Engineer: The target is a DUF2087 domain-containing protein from a Bacteroidota bacterium. Its site spans several helices and the neighbouring strands and loops, and the binder is an 83-residue minibinder.

Target sequence: MTWEALLEKIEKRFGTSPSEEALLFLIGLNELGGWPAGEERQVKADLIRLGTAVLLCRAGYLERTGTDAEGWPVYERRAPLPPWPAAQQRRFLREAILSYFAEIGEL

Starting binder: GKITVKAIIKDPFLKGISINVEENVDVDSIFSQFKELMDLAKKGLSKKEEKKVIRKLLKNPDPEKARKKIEKLVEKYKGEENQ

Structure prediction before any mutation:
Amino acid sequence: MTWEALLEKIEKRFGTSPSEEALLFLIGLNELGGWPAGEERQVKADLIRLGTAVLLCRAGYLERTGTDAEGWPVYERRAPLPPWPAAQQRRFLREAILSYFAEIGEL
Amino acid sequence: GKITVKAIIKDPFLKGISINVEENVDVDSIFSQFKELMDLAKKGLSKKEEKKVIRKLLKNPDPEKARKKIEKLVEKYKGEENQ
């Protein structure tokens, strides 16, 4: 699956061409498995953060070790993130996002 | 120590990641679509069943078909719950 094919599928589903943040939001929502309580601005931000954490776990930088009182995952550090130039950071995120959506299957 | 979801993008160990978590119109649009359908699902679904709904919504390209599937799931589980 290509990046462009992923964007096209998400656009067909939701009616908007997604940013990377929108894709991270979707990853966070899928992994949380429920609709979180709280103020909408905060929920959106926390789901983007959760999506990022999921990808960092899959890449070996974080390990999920529990759940807080509000139902959000908590983590421990596994490895430091390299000081990537901006282009390499973007490639890492894009490849991680693609890998995630390929694994859950657009079935 | 432990790192919370809120601390992820600010943690010095993870500083190589630059993510904008503020004001994003496509996130707002997608959030609103899920909120509407999840408000419907909460009428009769458990947390485990909510996970199935979220995954179905991610896969289904037609919002109206997704809504009808959620309505059928809510009715099915209400019937099982009322045994």
């Amino acid at each position: 699956m290509t990046w462009e094919a992923l964007l096209e599928k998400i656009e067909k589903r939701f009616g908007t061409s997604p940013s990377e943040e929108a894709l991270l939001f979707l990853i966070g929502l899928n992994e949380l498995g429920g609709w979180p309580a709280g103020e909408e601005r905060q929920v959106k931000a926390d789901l983007i953060r959760l999506g990022t954490a999921v990808l960092l776990c899959r890449a070996g930088y974080l390990e999920r070790t529990g759940t807080d009182a509000e139902g959000w995952p908590v983590y421990e550090r596994r490895a430091p993130l390299p000081p990537w130039p901006a282009a390499q950071q973007r490639r890492f995120l894009r490849e991680a996002i693609l890998s995630y959506f390929a694994e859950i299957g657009e079935l | 120590g432990k790192i919370t979801v809120k601390a992820i993008i600010k943690d010095p160990f993870l500083k190589g990641i630059s993510i904008n978590v503020e004001e994003n119109v496509d996130v707002d649009s997608i959030f609103s679509q899920f909120k509407e359908l999840m408000d419907l699902a909460k009428k009769g679904l458990s947390k485990k069943e909510e996970k199935k709904v979220i995954r179905k919504l991610l896969k289904n390209p037609d919002p109206e078909k997704a809504r009808k599937k959620i309505e059928k799931l809510v009715e099915k589980y209400k019937g099982e719950e009322n045994q």

Analyst: The binder meets this site with its first helix, a long loop and two further helices. All structures and shifts in binding discussed here are computed rather than measured. Each step starts from the template, the best design so far.

Engineer: What happens with F13L in the binder's long loop and V27S in helix 2?

Analyst: The pair is predicted to impair binding and is dropped. Binder F13 lies along target R77 to P80 and makes a backbone hydrogen bond with L81, whereas leucine only grazes L81. Serine loses the valine's packing against target E21, A22, F25 and K44. Either loss could be responsible.

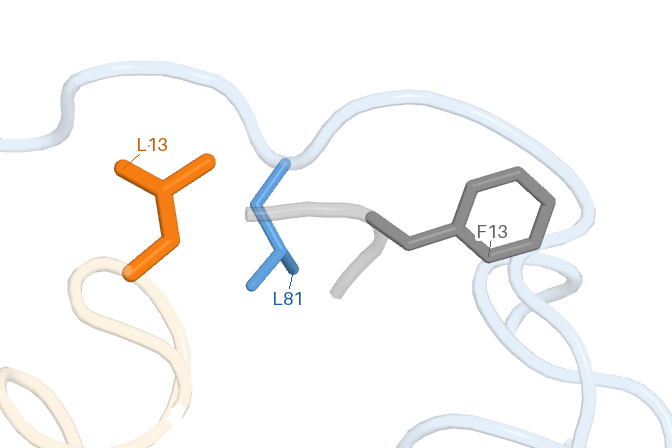
F13L near target L81, with the old binder laid onto the new pose, the old side chain gray, the new one orange and the target blue. Here and below, any dashes link polar atoms that lie close in one sampled model; the text follows the consensus of the predictions, so the two can differ.

Engineer: And G16A, in the same loop?

Analyst: Computed binding holds level, so the template stays. Glycine skims target L81, P82 and Q89. With alanine the backbone hydrogen-bonds to Q89, to no evident benefit.

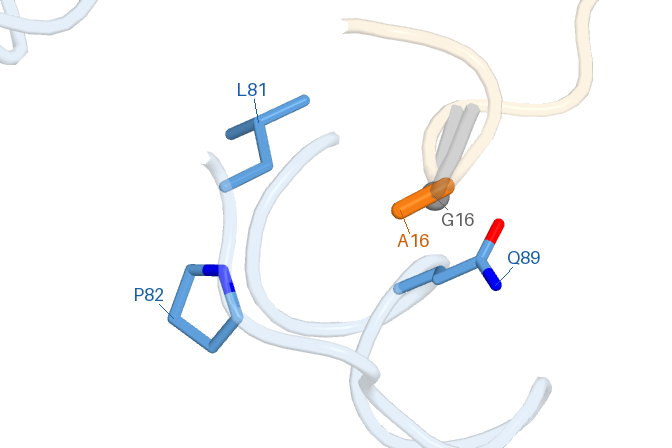
G16A beside target L81, P82 and Q89.

Engineer: What about N24I, F31L and P61N together?

Analyst: Computed binding goes down sharply, and the binder cannot be placed reliably. In the template, N24 hydrogen-bonds to target S19, F31 sits among target F25, W35, E40, V43 and K44, and P61 is peripheral. Losing the polar bond or the aromatic ring may matter, but their effects cannot be separated.

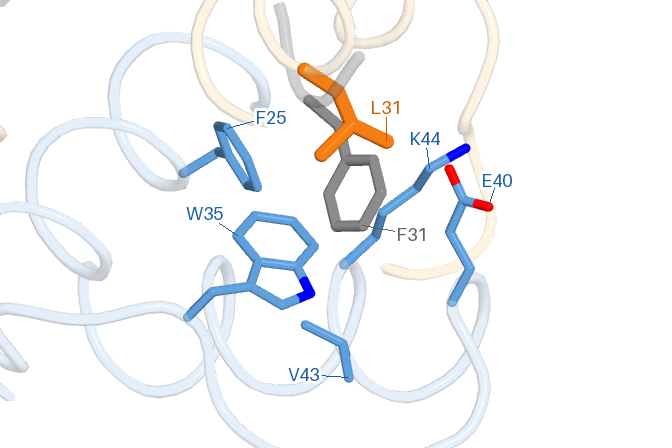
F31L with target F25, W35, E40, V43 and K44.

Engineer: How do K35A in helix 2 and E50N in helix 3 fare?

Analyst: Predicted binding is about the same, and neither is kept. Position 35 trades contact with target E40 for W35, while position 50 loses only a faint touch on W35.

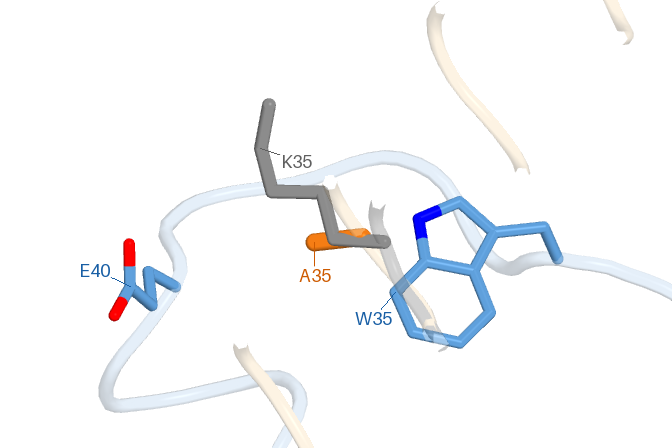
K35A near target W35 and E40.

Engineer: And I3L near the N-terminus, with R55A in helix 3?

Analyst: Computed binding hardly moves, so the template stands. Leucine keeps the backbone bond to target Y75 and the packing on R77, and also leans on Y75. Neither residue at binder position 55 engages the target steadily here.

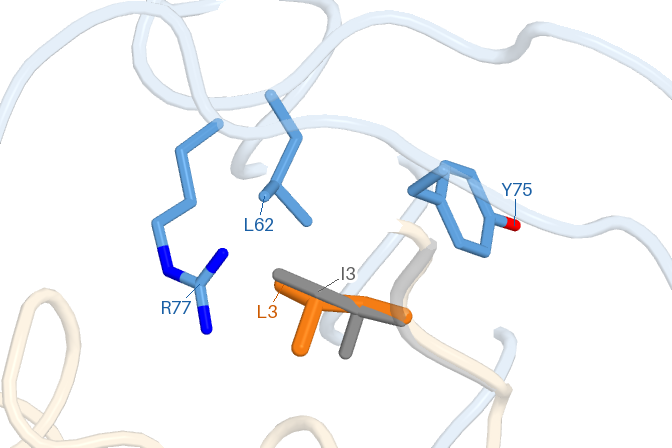
I3L with target L62, Y75 and R77.

Engineer: What does K51F do in helix 3?

Analyst: It leaves predicted binding much as it was and is set aside. Both side chains rest on target G33, which offers a ring little to grip.

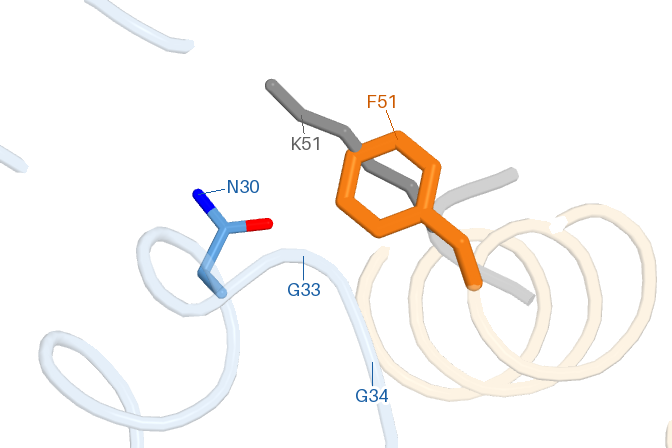
K51F beside target N30, G33 and G34.

Engineer: And K6Y in helix 1?

Analyst: This is a comparable predicted binder, so K6 stays. Tyrosine still touches target D46 but exchanges the salt bridge there for a hydrogen bond to E70, perhaps an even trade.

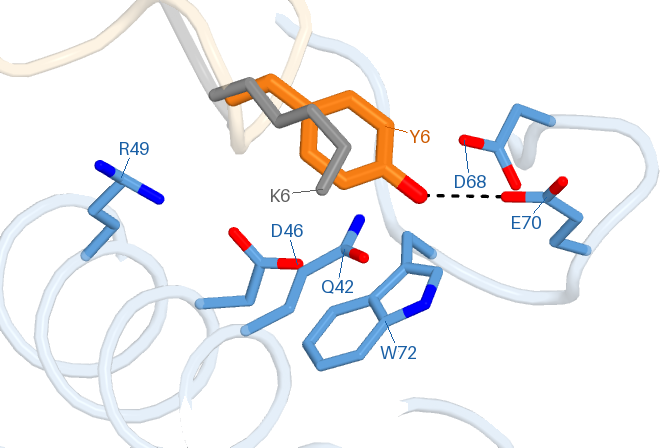
K6Y among target residues including D46 and E70.

Engineer: What about K6R with the loop changes S18K and K42G?

Analyst: They are predicted to improve binding, and all three enter the template. Arginine keeps the salt bridge to target D46 and also reaches Q42. Position 18 retains its backbone bond to target Q89. Glycine gives up a slight touch on target W35, while binder K47 and E50 gain hydrogen bonds to the W35 backbone, possibly because a more flexible loop lets helix 3 settle. No single change can take the credit.

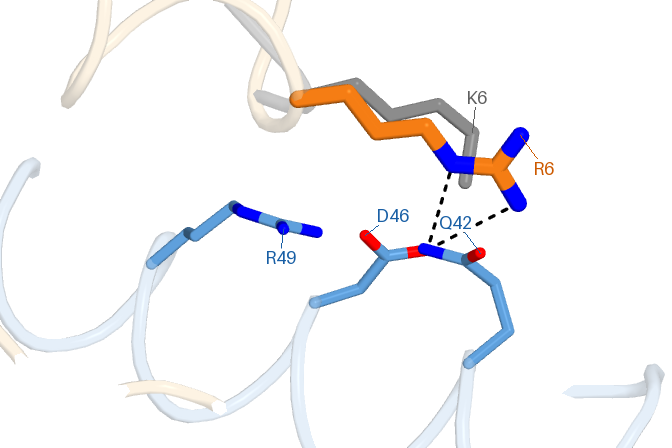
K6R with target Q42, D46 and R49.

Engineer: What follows from M38L in helix 2 and P61D in the loop after helix 3?

Analyst: Computed binding goes down, and both are discarded. Leucine still lies against target W35, but aspartate comes near target E106, where the negative charges may repel. Binder K35 also loses a salt bridge to target E40, and binder K47 its bond to W35.

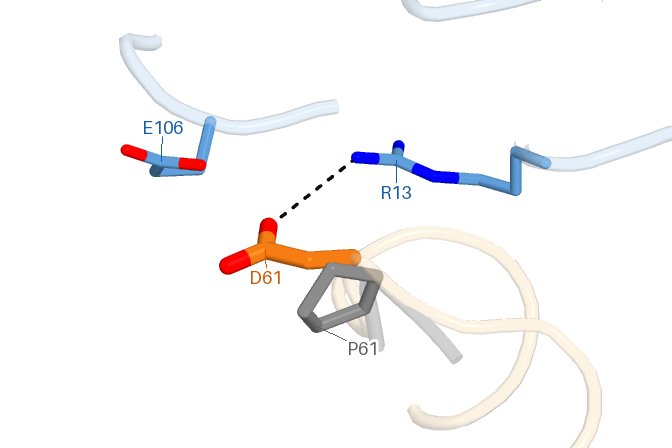
P61D near target R13 and E106.

Engineer: Suppose the step is D11A, N24K and D28E?

Analyst: That is a far poorer predicted binder, with no trustworthy placement. The original residues make a salt bridge to target R77, a hydrogen bond to S19 and a salt bridge to K44, respectively. Alanine removes a charge, lysine adds one and glutamate moves one outward, so any of these pairings may be disrupted.

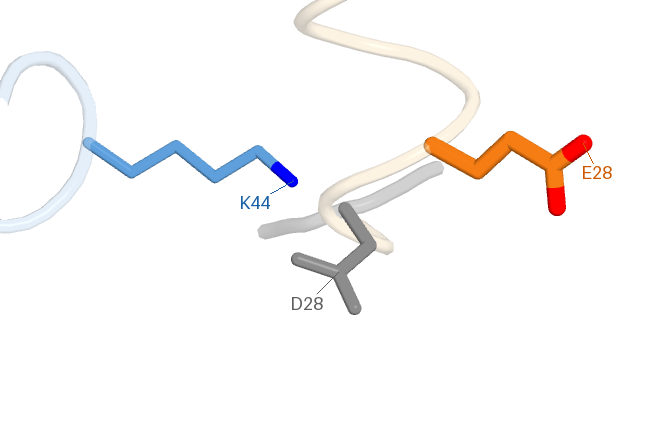
D28E near target K44, with the variant laid onto the earlier design's pose.

Engineer: And M38K alone?

Analyst: It is predicted to impair binding, so methionine remains. Both residues touch target W35, and the contacts do not explain the difference. Methionine's flexible, uncharged chain may simply suit the indole better.

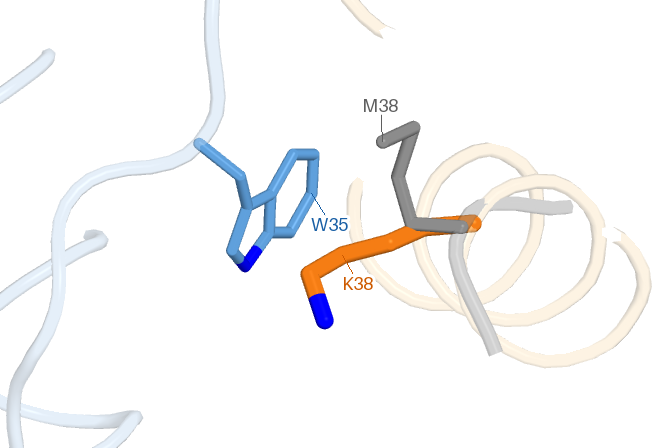
M38K beside target W35.

Engineer: How about I8M, F31R and K59R, one in each contacting helix?

Analyst: Computed binding goes down steeply. Position 8 shifts from target L62 and Y75 toward R49 and T52. Binder R31 forms a salt bridge with target E40 but leaves F25 and K44, while position 59 moves from target E106 to I104 and G105. Binder F13 also loses its backbone bond. Putting a charge in an aromatic patch is a plausible cause, though it is not isolated.

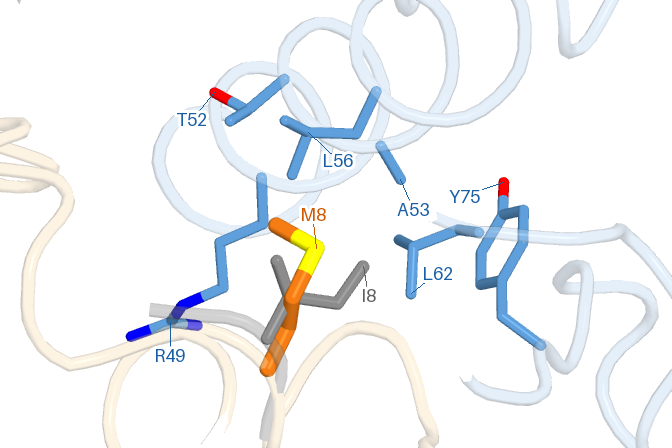
I8M with target R49, T52, A53, L56, L62 and Y75.

Engineer: What do V5L in helix 1 and F13W do?

Analyst: Predicted binding is essentially unchanged, and neither is adopted. Leucine occupies much the same patch, around target D46, R49, L50 and W72. Tryptophan still covers target R77, A79 and P80, without the backbone bond to L81. The extra bulk brings no net gain.

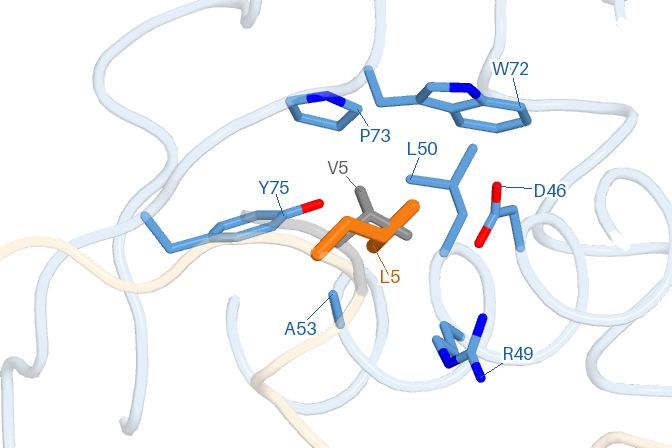
V5L among target residues including D46, R49, L50 and W72.

Engineer: And F13L by itself?

Analyst: Computed binding stays about level, and the template keeps F13. This time leucine holds on to target R77 and P80 and the backbone bond to L81. That points to V27S as the likelier liability in the first step, although the template has changed since.

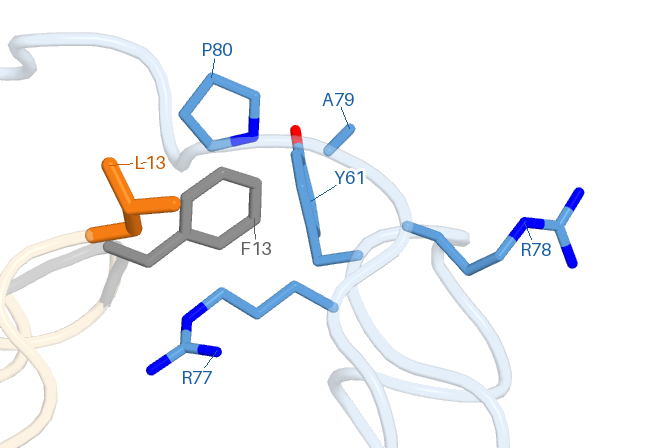
F13L with target Y61 and R77 to P80.

Engineer: What about L14M in the long loop, with V27P and I30Q in helix 2?

Analyst: They are predicted to impair binding severely, leaving no dependable model of the complex. In the template, L14 contacts target L56, L62 and L81, while V27 and I30 both press on target F25. Proline may distort the helix, and glutamine puts a polar group at a hydrophobic surface, but the cause is unresolved.

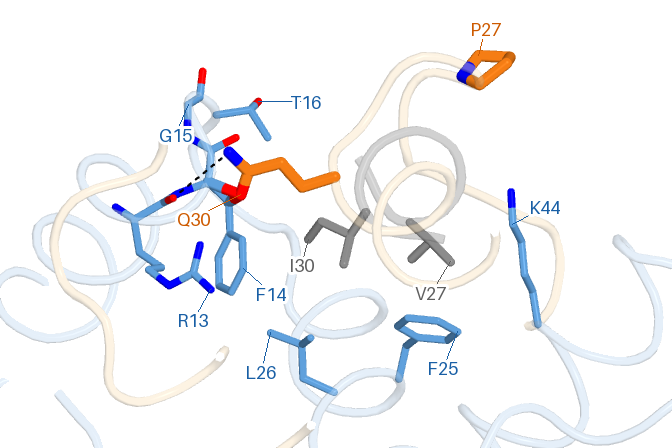
I30Q and V27P with target residues including F14, T16, F25 and K44.

Engineer: And the loop change I19S with V27A?

Analyst: The result is a much poorer predicted binder. Serine loses the isoleucine's contact with target T52. Alanine no longer reaches target A22 or F25 and only brushes K44. Both remove nonpolar bulk, which fits a need for valine's size at position 27 without proving it.

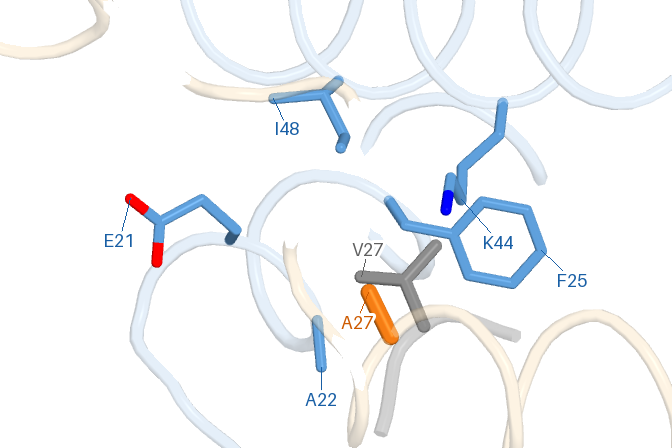
V27A with target E21, A22, F25, K44 and I48.

Engineer: How do S32D in helix 2 and L57K in helix 3 turn out?

Analyst: Computed binding goes up, and both join the template. Where leucine scarcely meets target R13 and F14, lysine hydrogen-bonds to the R13 backbone and lies against F14, as its long chain and charged tip allow. Binder S32 has no steady contact, and aspartate there approaches the like-charged target E40. L57K therefore looks the likelier contributor, though neither is tested alone.

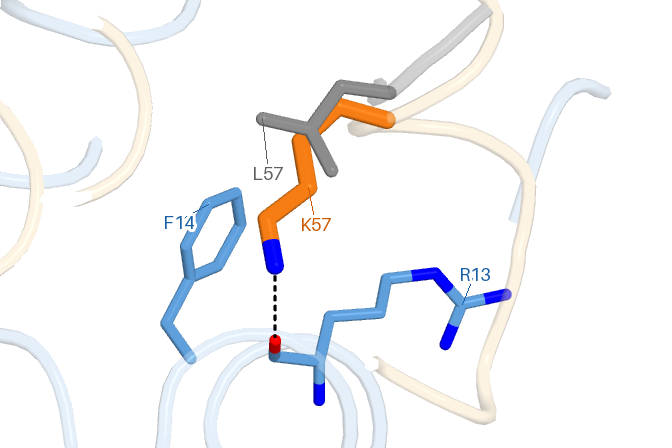
L57K beside target R13 and F14.

Engineer: And I9L in helix 1?

Analyst: It gives a better predicted binder and is carried forward. Isoleucine only skirts target R49, whereas leucine packs against it. Branching farther from the backbone may fit the arginine's hydrocarbon stem better. Contacts in the long loop shift too, with binder I19 moving from target T52 to L93.

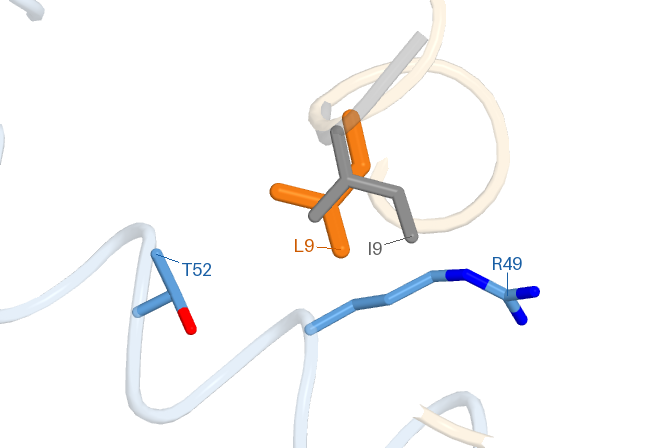
I9L near target R49 and T52.

Engineer: Which design is best overall?

Analyst: The one carrying K6R, I9L, S18K, S32D, K42G and L57K. It is a far better predicted binder than the start, and its interface is modelled with confidence.

Final sequence: GKITVRAILKDPFLKGIKINVEENVDVDSIFDQFKELMDLAGKGLSKKEEKKVIRKKLKNPDPEKARKKIEKLVEKYKGEENQ

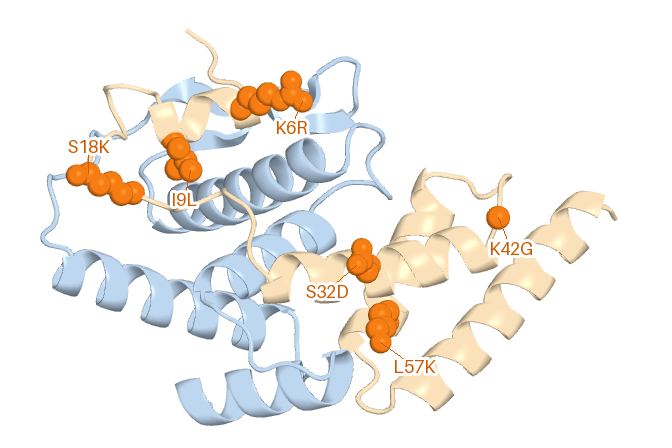
The final complex, with the target pale blue, the binder pale orange and side chains that differ from the start as orange spheres.

Engineer: So what does this target want from a binder?

Analyst: The predictions favor a hydrophobic face on helix 2, with binder V27, I30, F31, F34 and M38 covering the surface around target F14, F25 and W35. Nonpolar V5, I8, L14 and I19 extend the interface through helix 1 and the long loop. Polar pairings flank these patches: binder D11 with target R77, N24 with target S19, and D28 with target K44.

They also favor leucine at binder position 9 against target R49. On evidence from combined changes, arginine suits position 6 beside target Q42 and D46, and lysine suits position 57 beside target R13 and F14. Binder positions 3, 13 and 51 tolerate other large hydrophobic residues without predicted gain.

The predictions argue against lysine at 38. Less certainly, because these changes come in groups, they argue against shrinking 19, 27 or 31, putting polar residues or proline on the hydrophobic face of helix 2, disturbing the flanking polar pairs, and placing an acid at 61 near target E106.